Nanobody mutations against a Terriglobia ferredoxin

The target was a ferredoxin from Terriglobia, possibly one domain of a larger protein.

Target sequence: MSAAASRARRPTAKTGASTIHKIELDTPDGRHTIECEDSEFVWNAAARAGLRLPSICHQGRCLTCAAKLLKGEVDQAAAVSYFEADRAAGFTLLCTARPRTDLVIETHQQDAMRKHRQAEGLPAPYA

Starting nanobody (VHH): QVQLVESGGGLVQAGASLRLSCAASGSTFGIRIREMGWYRQAPGKQRELVAAIRWNIGRTNYADSVKGRFTISRDRAKNMVYLQMNSLKPEDTAVYYCNFEYFYYDEEYNSWGQGTQVTVSS

Backbone model:
Amino acid sequence: MSAAASRARRPTAKTGASTIHKIELDTPDGRHTIECEDSEFVWNAAARAGLRLPSICHQGRCLTCAAKLLKGEVDQAAAVSYFEADRAAGFTLLCTARPRTDLVIETHQQDAMRKHRQAEGLPAPYA
Amino acid sequence: QVQLVESGGGLVQAGASLRLSCAASGSTFGIRIREMGWYRQAPGKQRELVAAIRWNIGRTNYADSVKGRFTISRDRAKNMVYLQMNSLKPEDTAVYYCNFEYFYYDEEYNSWGQGTQVTVSS
């Protein structure tokens, strides 16, 4: 059973269907599990669940919402400033991340992402 | 796979200090570290958590019996974790094991060291 074959053969998906993913968020205050639709940004789903995660711009530019993605995949197409080197190093910007799978994330990684951006010669706002 | 190398154990008197070290060696490509920590096992007892640290966010967790005396820390650049053990008591005598919890291509793994003996004489 392959995931690709399953996706290609979902004949009943007409419109409006979305997939709800489980998001594990490990924060300085503890670990939380929330639900996030594949069309919803992870930061917004966390806020709706009562969590206060870092953010400023909500455009994927300022890095304040940076986190480490330990398991799963995200779509970052909405981010203004997100590079392949960021993805390869395991960073995600929660304010513009839509889940493609269940996720495991460690939050509050803005300082680490800024150091990574500097090391790669990429824009590092507030660095 | 990932090999853990422990050091720093030994025989000391009550009230002394020791510092344990654990290094993760081998290829770390594709590895996403979640947590590293220390466990201990005294003769006739079950293995118990001593201290753990969430790798990226730095949140720590300590057994009640060691709070205030032991401090866990890590060096993310070197893939090392440390346990500073102060005010040691005979009750701390045990084999201390390093544990490394990580994801490799979305699968979860645990690796253990071979252990290092800590003996505290009264």

The site combined strand residues, including target E24, D26, R31, L70, K71, V104 and E106, with loop residues such as P28, G72 and Q109. Numbering runs sequentially along each chain rather than following an antibody scheme. All structures and binding outcomes came from computation, with nothing measured. Each trial mutated the incumbent, the best nanobody so far, and was compared with it.

1. N56G/I57W, in CDR2, was predicted to weaken binding. Binder N56 had hydrogen-bonded to target E106 and Q109, while its neighbor I57 lay against target D26, T27 and E106. The variant could not be placed reliably. Glycine removed a polar side chain and tryptophan added bulk, and either could have disturbed the loop's fit.

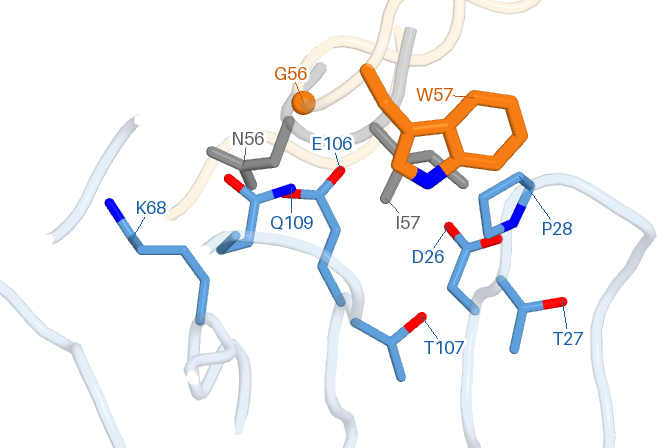
N56G/I57W near target D26, T27 and E106, with old side chains gray, new ones orange and target residues blue. Throughout, dashed lines are the polar contacts of just the one model drawn; the text follows the consensus of the predictions, so the two can differ.

2. I33W/R59F was predicted to be neutral. Position 33, in CDR1, only grazed the target with either side chain. In CDR2, R59 gave up a salt bridge to target D26 and a hydrogen bond to the T27 backbone, and phenylalanine rested on target P28 instead. That packing and a new salt bridge from binder E35 to target R31 may have offset the losses. The starting design remained the incumbent.

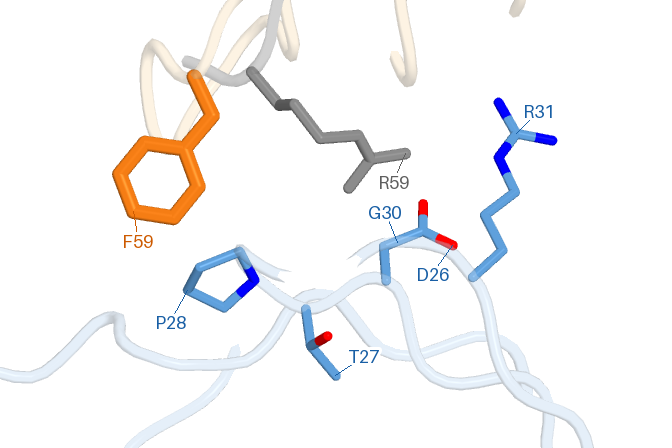
R59F beside target D26, T27, P28 and G30.

3. For I33M/R54P, predicted binding was much weaker. No dependable binding mode emerged. Binder I33 had been peripheral, whereas R54 in CDR2 had formed a salt bridge with target D26. Proline cannot supply that interaction and restricts the backbone, making it the likelier cause, though it was not tested alone.

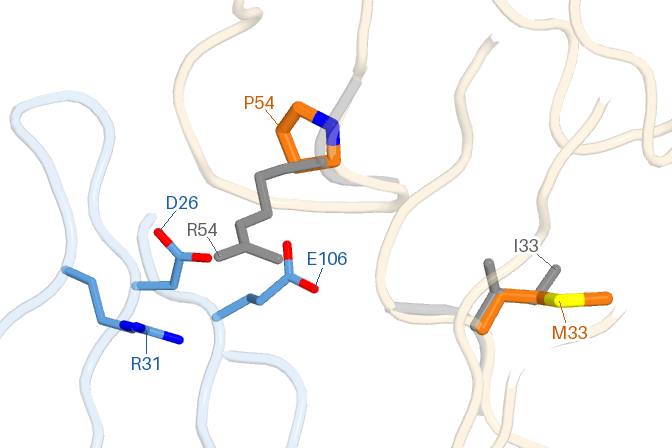
I33M/R54P laid onto the earlier design's pose, with target D26, R31 and E106.

4. R54H/D106Q was expected to enhance affinity greatly. Binder R54 had paired with target D26 but also sat near the like-charged target R31. Histidine hydrogen-bonded to and packed against both target D26 and E106, plausibly keeping a polar partner for the acids while easing repulsion. In CDR3, Q106 kept the aspartate's hydrogen bond to the target G72 backbone but no longer leaned on K71. Binder E35 also gained a salt bridge to target R31. The mutations' separate shares were unknown, and both were carried into the new incumbent.

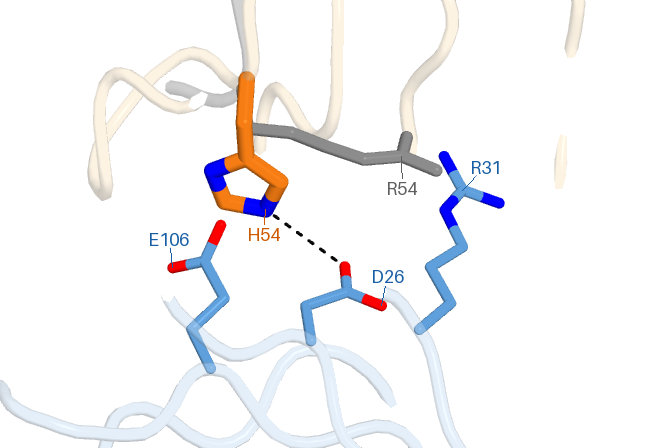
R54H with target D26, R31 and E106.

5. R32M/H54R was predicted to destabilize the complex severely. In CDR1, R32 had packed against target L70 and hydrogen-bonded to its backbone, a bond methionine's side chain cannot donate. Restoring R54 may also have revived the repulsion with target R31, but the variant's placement was too uncertain to tell.

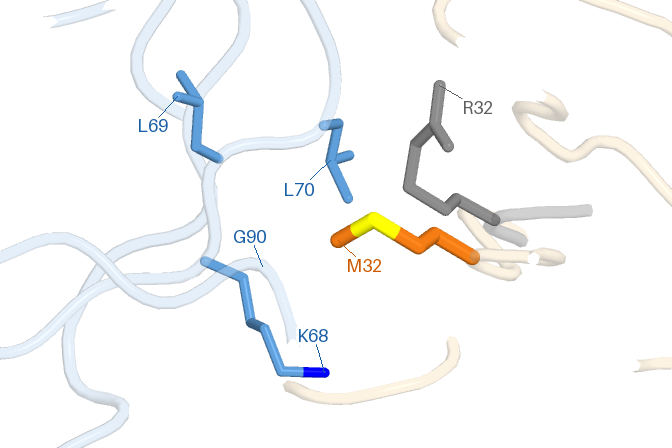
R32M near target K68, L69 and L70.

6. N56K/I57L was predicted to be highly deleterious. In the incumbent, N56 hydrogen-bonded to target E106, and I57 fitted against target D26, T27, P28 and E106. The variant found no convincing orientation. Although lysine could in principle pair with glutamate, its length or leucine's different branching may have spoiled the fit.

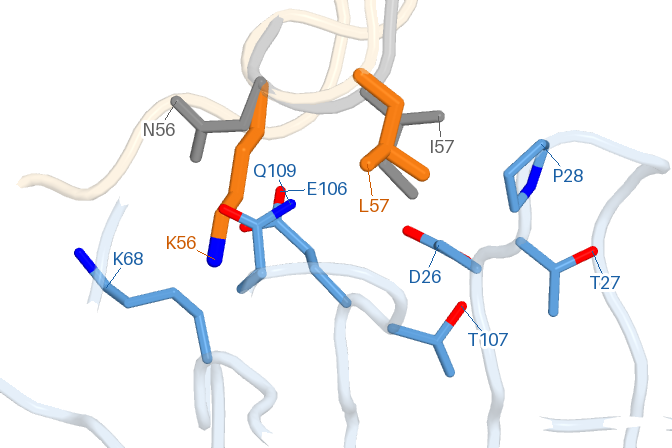
N56K/I57L laid onto the earlier design's pose, near target D26, P28 and E106.

7. With E35D/R59K, predicted binding fell sharply. Binder E35 had paired with target R31, and R59 had hydrogen-bonded to the target T27 backbone while lying over P28 and G30. Both mutations preserved charge, yet the complex could not be modelled with confidence. Shorter reach was a possible cause, though the tolerance of phenylalanine in trial 2 argued against a strict need for R59.

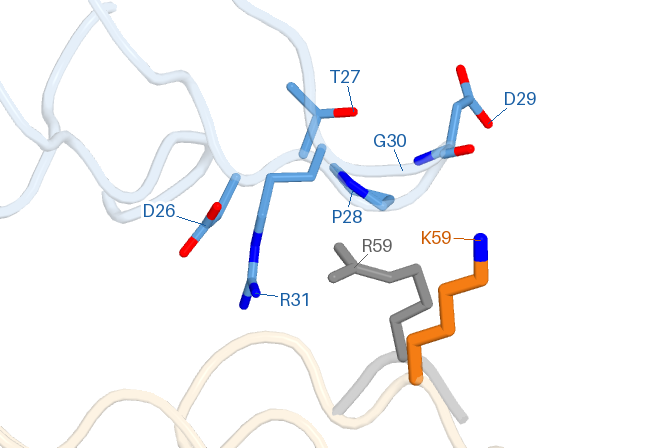
R59K alongside target T27, P28, G30 and R31.

8. H54R/N56Y was expected to reduce affinity greatly. R54 regained its salt bridge to target D26, but returned to the vicinity of target R31 and lacked histidine's contacts with E106. Y56 spread over target K68, L70 and E106, with backbone hydrogen bonds replacing the asparagine's side-chain bond. Meanwhile, binder R34 lost its salt bridge to target D26, and R32 its hydrogen bond to target L70. The added packing apparently did not compensate.

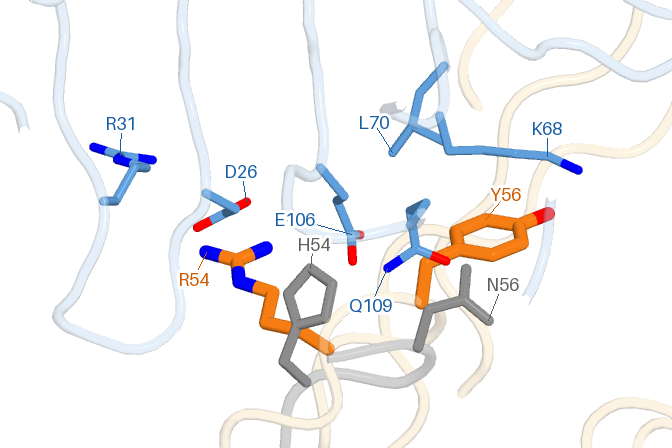
H54R/N56Y among target D26, R31, K68, L70 and E106.

9. R32W/E101Q was predicted to be deleterious. W32 packed against target K68, L70 and E106 and hydrogen-bonded to E106, replacing the arginine's bond to the L70 backbone. In CDR3, neutral Q101 made no lasting contact where glutamate had formed a salt bridge with target R31. Binder E35 lost its bridge to R31 too, so leaving that target arginine without its acidic partners may have outweighed the aromatic packing.

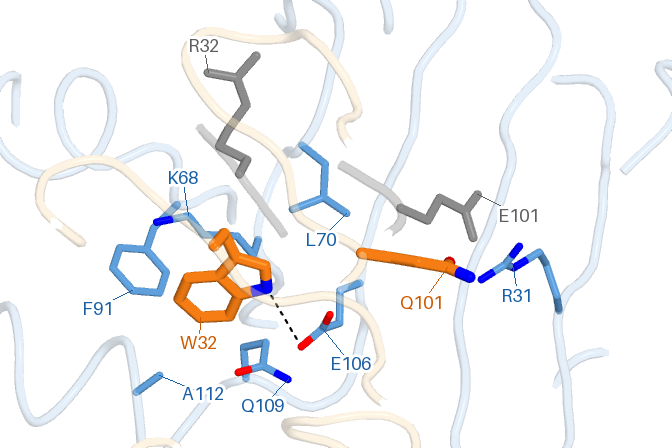
R32W/E101Q with target R31, K68, L70 and E106.

10. Predicted binding was far weaker for R34P/E35Y. These CDR1 neighbors had complemented a patch of mixed charge, with R34 bridging to target E24 and D26, and E35 to target R31. Both charges were removed, and proline may also have distorted the backbone. No trustworthy arrangement of the complex was found.

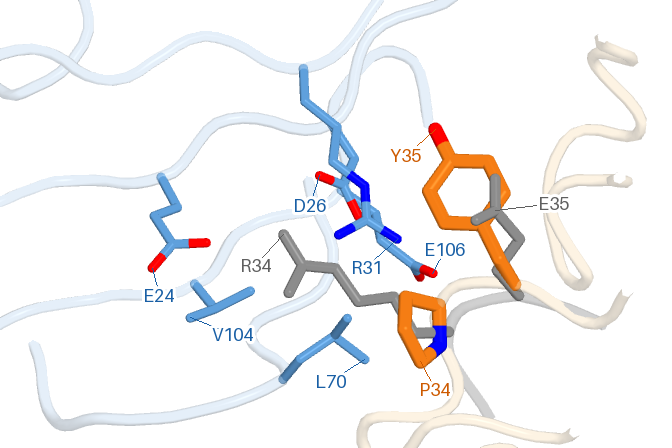
R34P/E35Y laid onto the earlier design's pose, facing target E24, D26 and R31.

11. R59K/F103S was predicted to destabilize the complex strongly. In CDR3, F103 had covered target L70, K71 and V104, a largely nonpolar surface that small, polar serine would probably leave exposed. The variant's position was unresolved, and because R59K had also appeared in trial 7, the loss could not be assigned to serine alone.

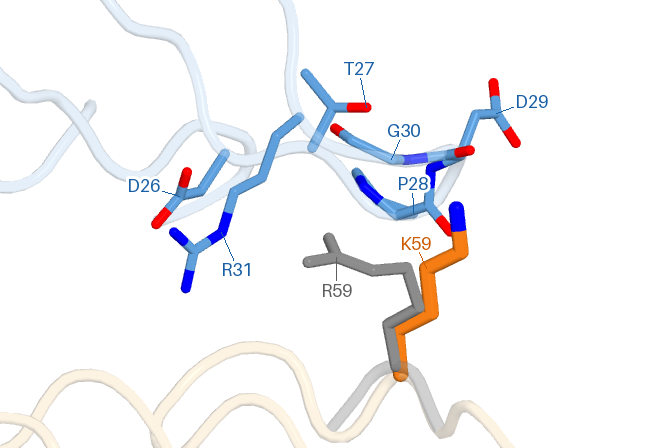
R59K laid onto the earlier design's pose, near target T27, P28 and G30.

12. For I33Y/Y105W, predicted binding was stronger. Y33 in CDR1 only brushed target L70 and E106, and W105 in CDR3 stayed as marginal to target L70 as the tyrosine had been. Binder H54 even lost its hydrogen bond to target E106. The contacts did not explain the gain, although the larger aromatics might have supported the binder's loops. Both mutations joined the incumbent.

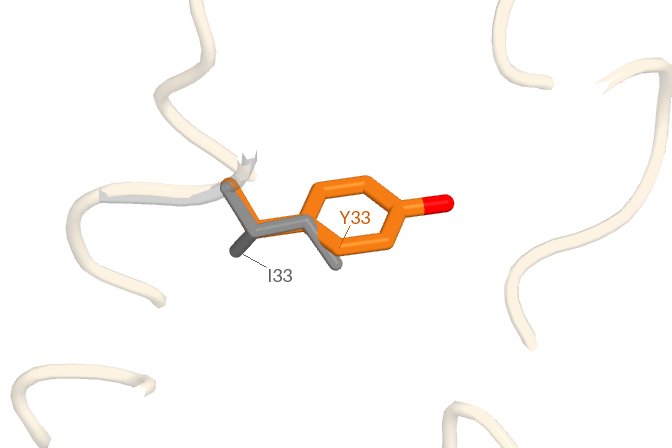
I33Y, with no target residue close enough to be drawn.

13. R34D/H54K was expected to cause a large drop in affinity. Aspartate put a negative charge where R34 had paired with target E24 and D26, and lysine put a full positive charge back at position 54, near target R31. Both could be repulsive, though the variant yielded no reliable geometry to check.

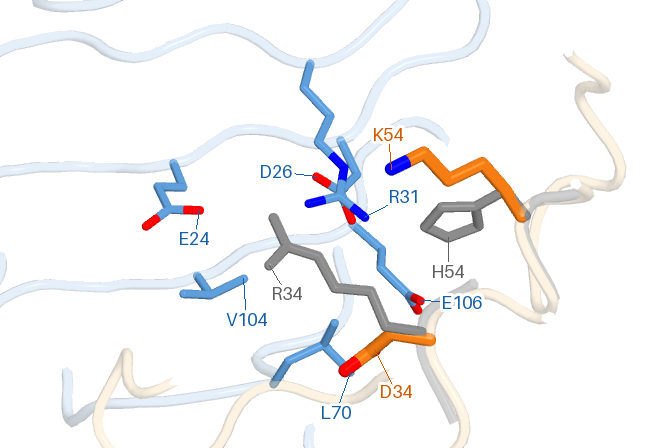
R34D/H54K laid onto the earlier design's pose, with target E24, D26 and R31.

14. R34F/E101D was predicted to be strongly deleterious. Phenylalanine might have preserved R34's packing against target L70, but not its salt bridges, and the shorter D101 may have struggled to reach target R31. How this variant would sit on the target remained unclear.

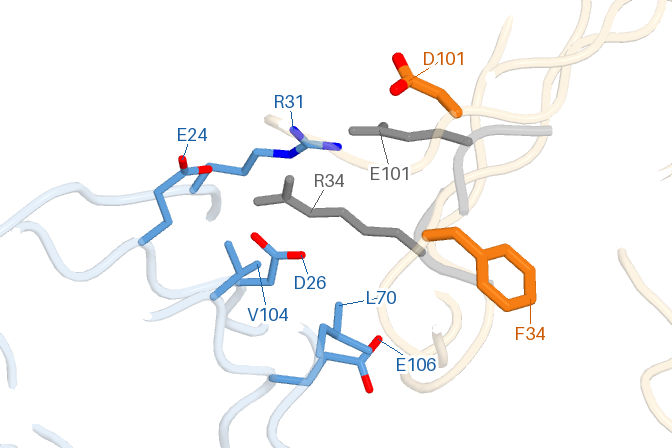
R34F/E101D laid onto the earlier design's pose, near target E24, D26, R31 and L70.

15. I57M/F103Y was predicted to destabilize the complex. M57 kept the isoleucine's contacts and extended to target T107, while Y103 covered target L70, K71 and V104 as before. However, binder N56 stopped packing against target E106, and R59 against target P28. Flexible methionine may have loosened CDR2, or the added hydroxyl may have suited the nonpolar patch poorly.

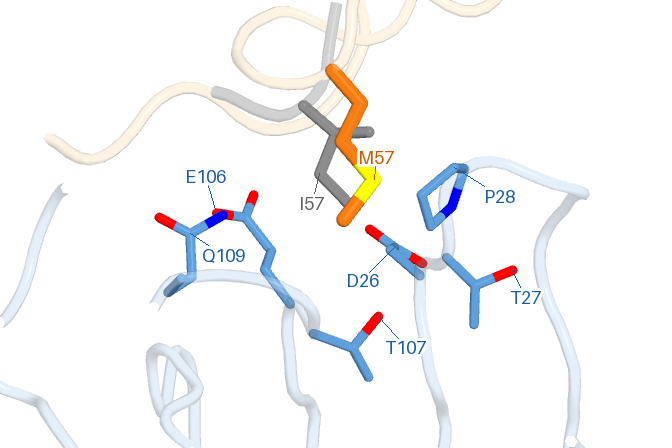
I57M beside target D26, P28, E106 and T107.

16. R34Y/F103Y gave much weaker predicted binding. The variant did not settle into a credible complex. Y103 had retained its packing in trial 15, which pointed to the loss of R34's salt bridges to target E24 and D26 as the likelier source of the larger drop.

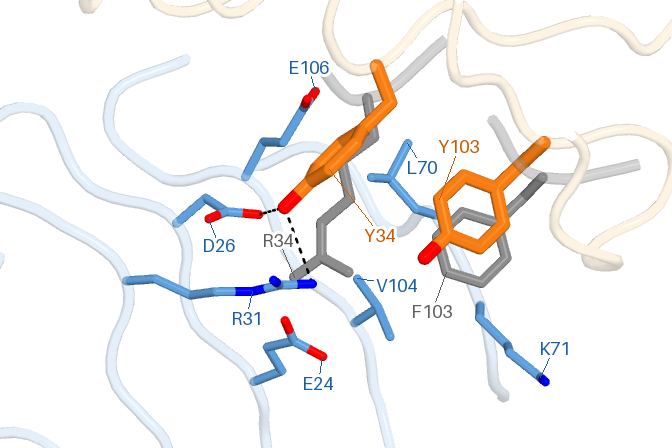
R34Y/F103Y with target E24, D26, L70, K71 and V104.

The best design was the incumbent from trial 12, carrying I33Y/R54H/Y105W/D106Q. Its predicted binding was much stronger than that of the start, and its modelled interface was of moderate confidence.

Final sequence: QVQLVESGGGLVQAGASLRLSCAASGSTFGIRYREMGWYRQAPGKQRELVAAIHWNIGRTNYADSVKGRFTISRDRAKNMVYLQMNSLKPEDTAVYYCNFEYFYWQEEYNSWGQGTQVTVSS

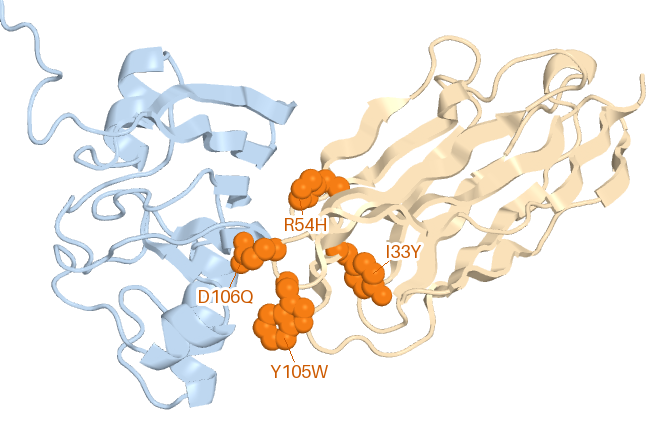
The final complex, with the target pale blue, the binder pale orange and side chains that differ from the start as orange spheres.

The predictions favored a binder that matched the target's mixed charges: R34 against target E24 and D26, and the glutamates E35 and E101 against target R31. At binder position 54 they favored histidine, packed against target D26 and E106. The rest of CDR2 supplied a compact hydrogen-bonding N56 for target E106, a branched nonpolar I57 against target D26 to P28, and R59 along the target T27 backbone. Binder F103 provided aromatic cover for target L70, K71 and V104, while R32 and Q106 hydrogen-bonded to the target backbone at L70 and G72. Large aromatics were accommodated at the peripheral binder positions 33 and 105.

The predictions argued against replacing R34, shortening or neutralizing the glutamates, putting arginine, lysine or proline at position 54, and reshaping positions 56 and 57. Even conservative changes such as R59K and F103Y appeared only in variants with weaker predicted binding. Because every trial paired two mutations, these preferences for individual positions remained inferences.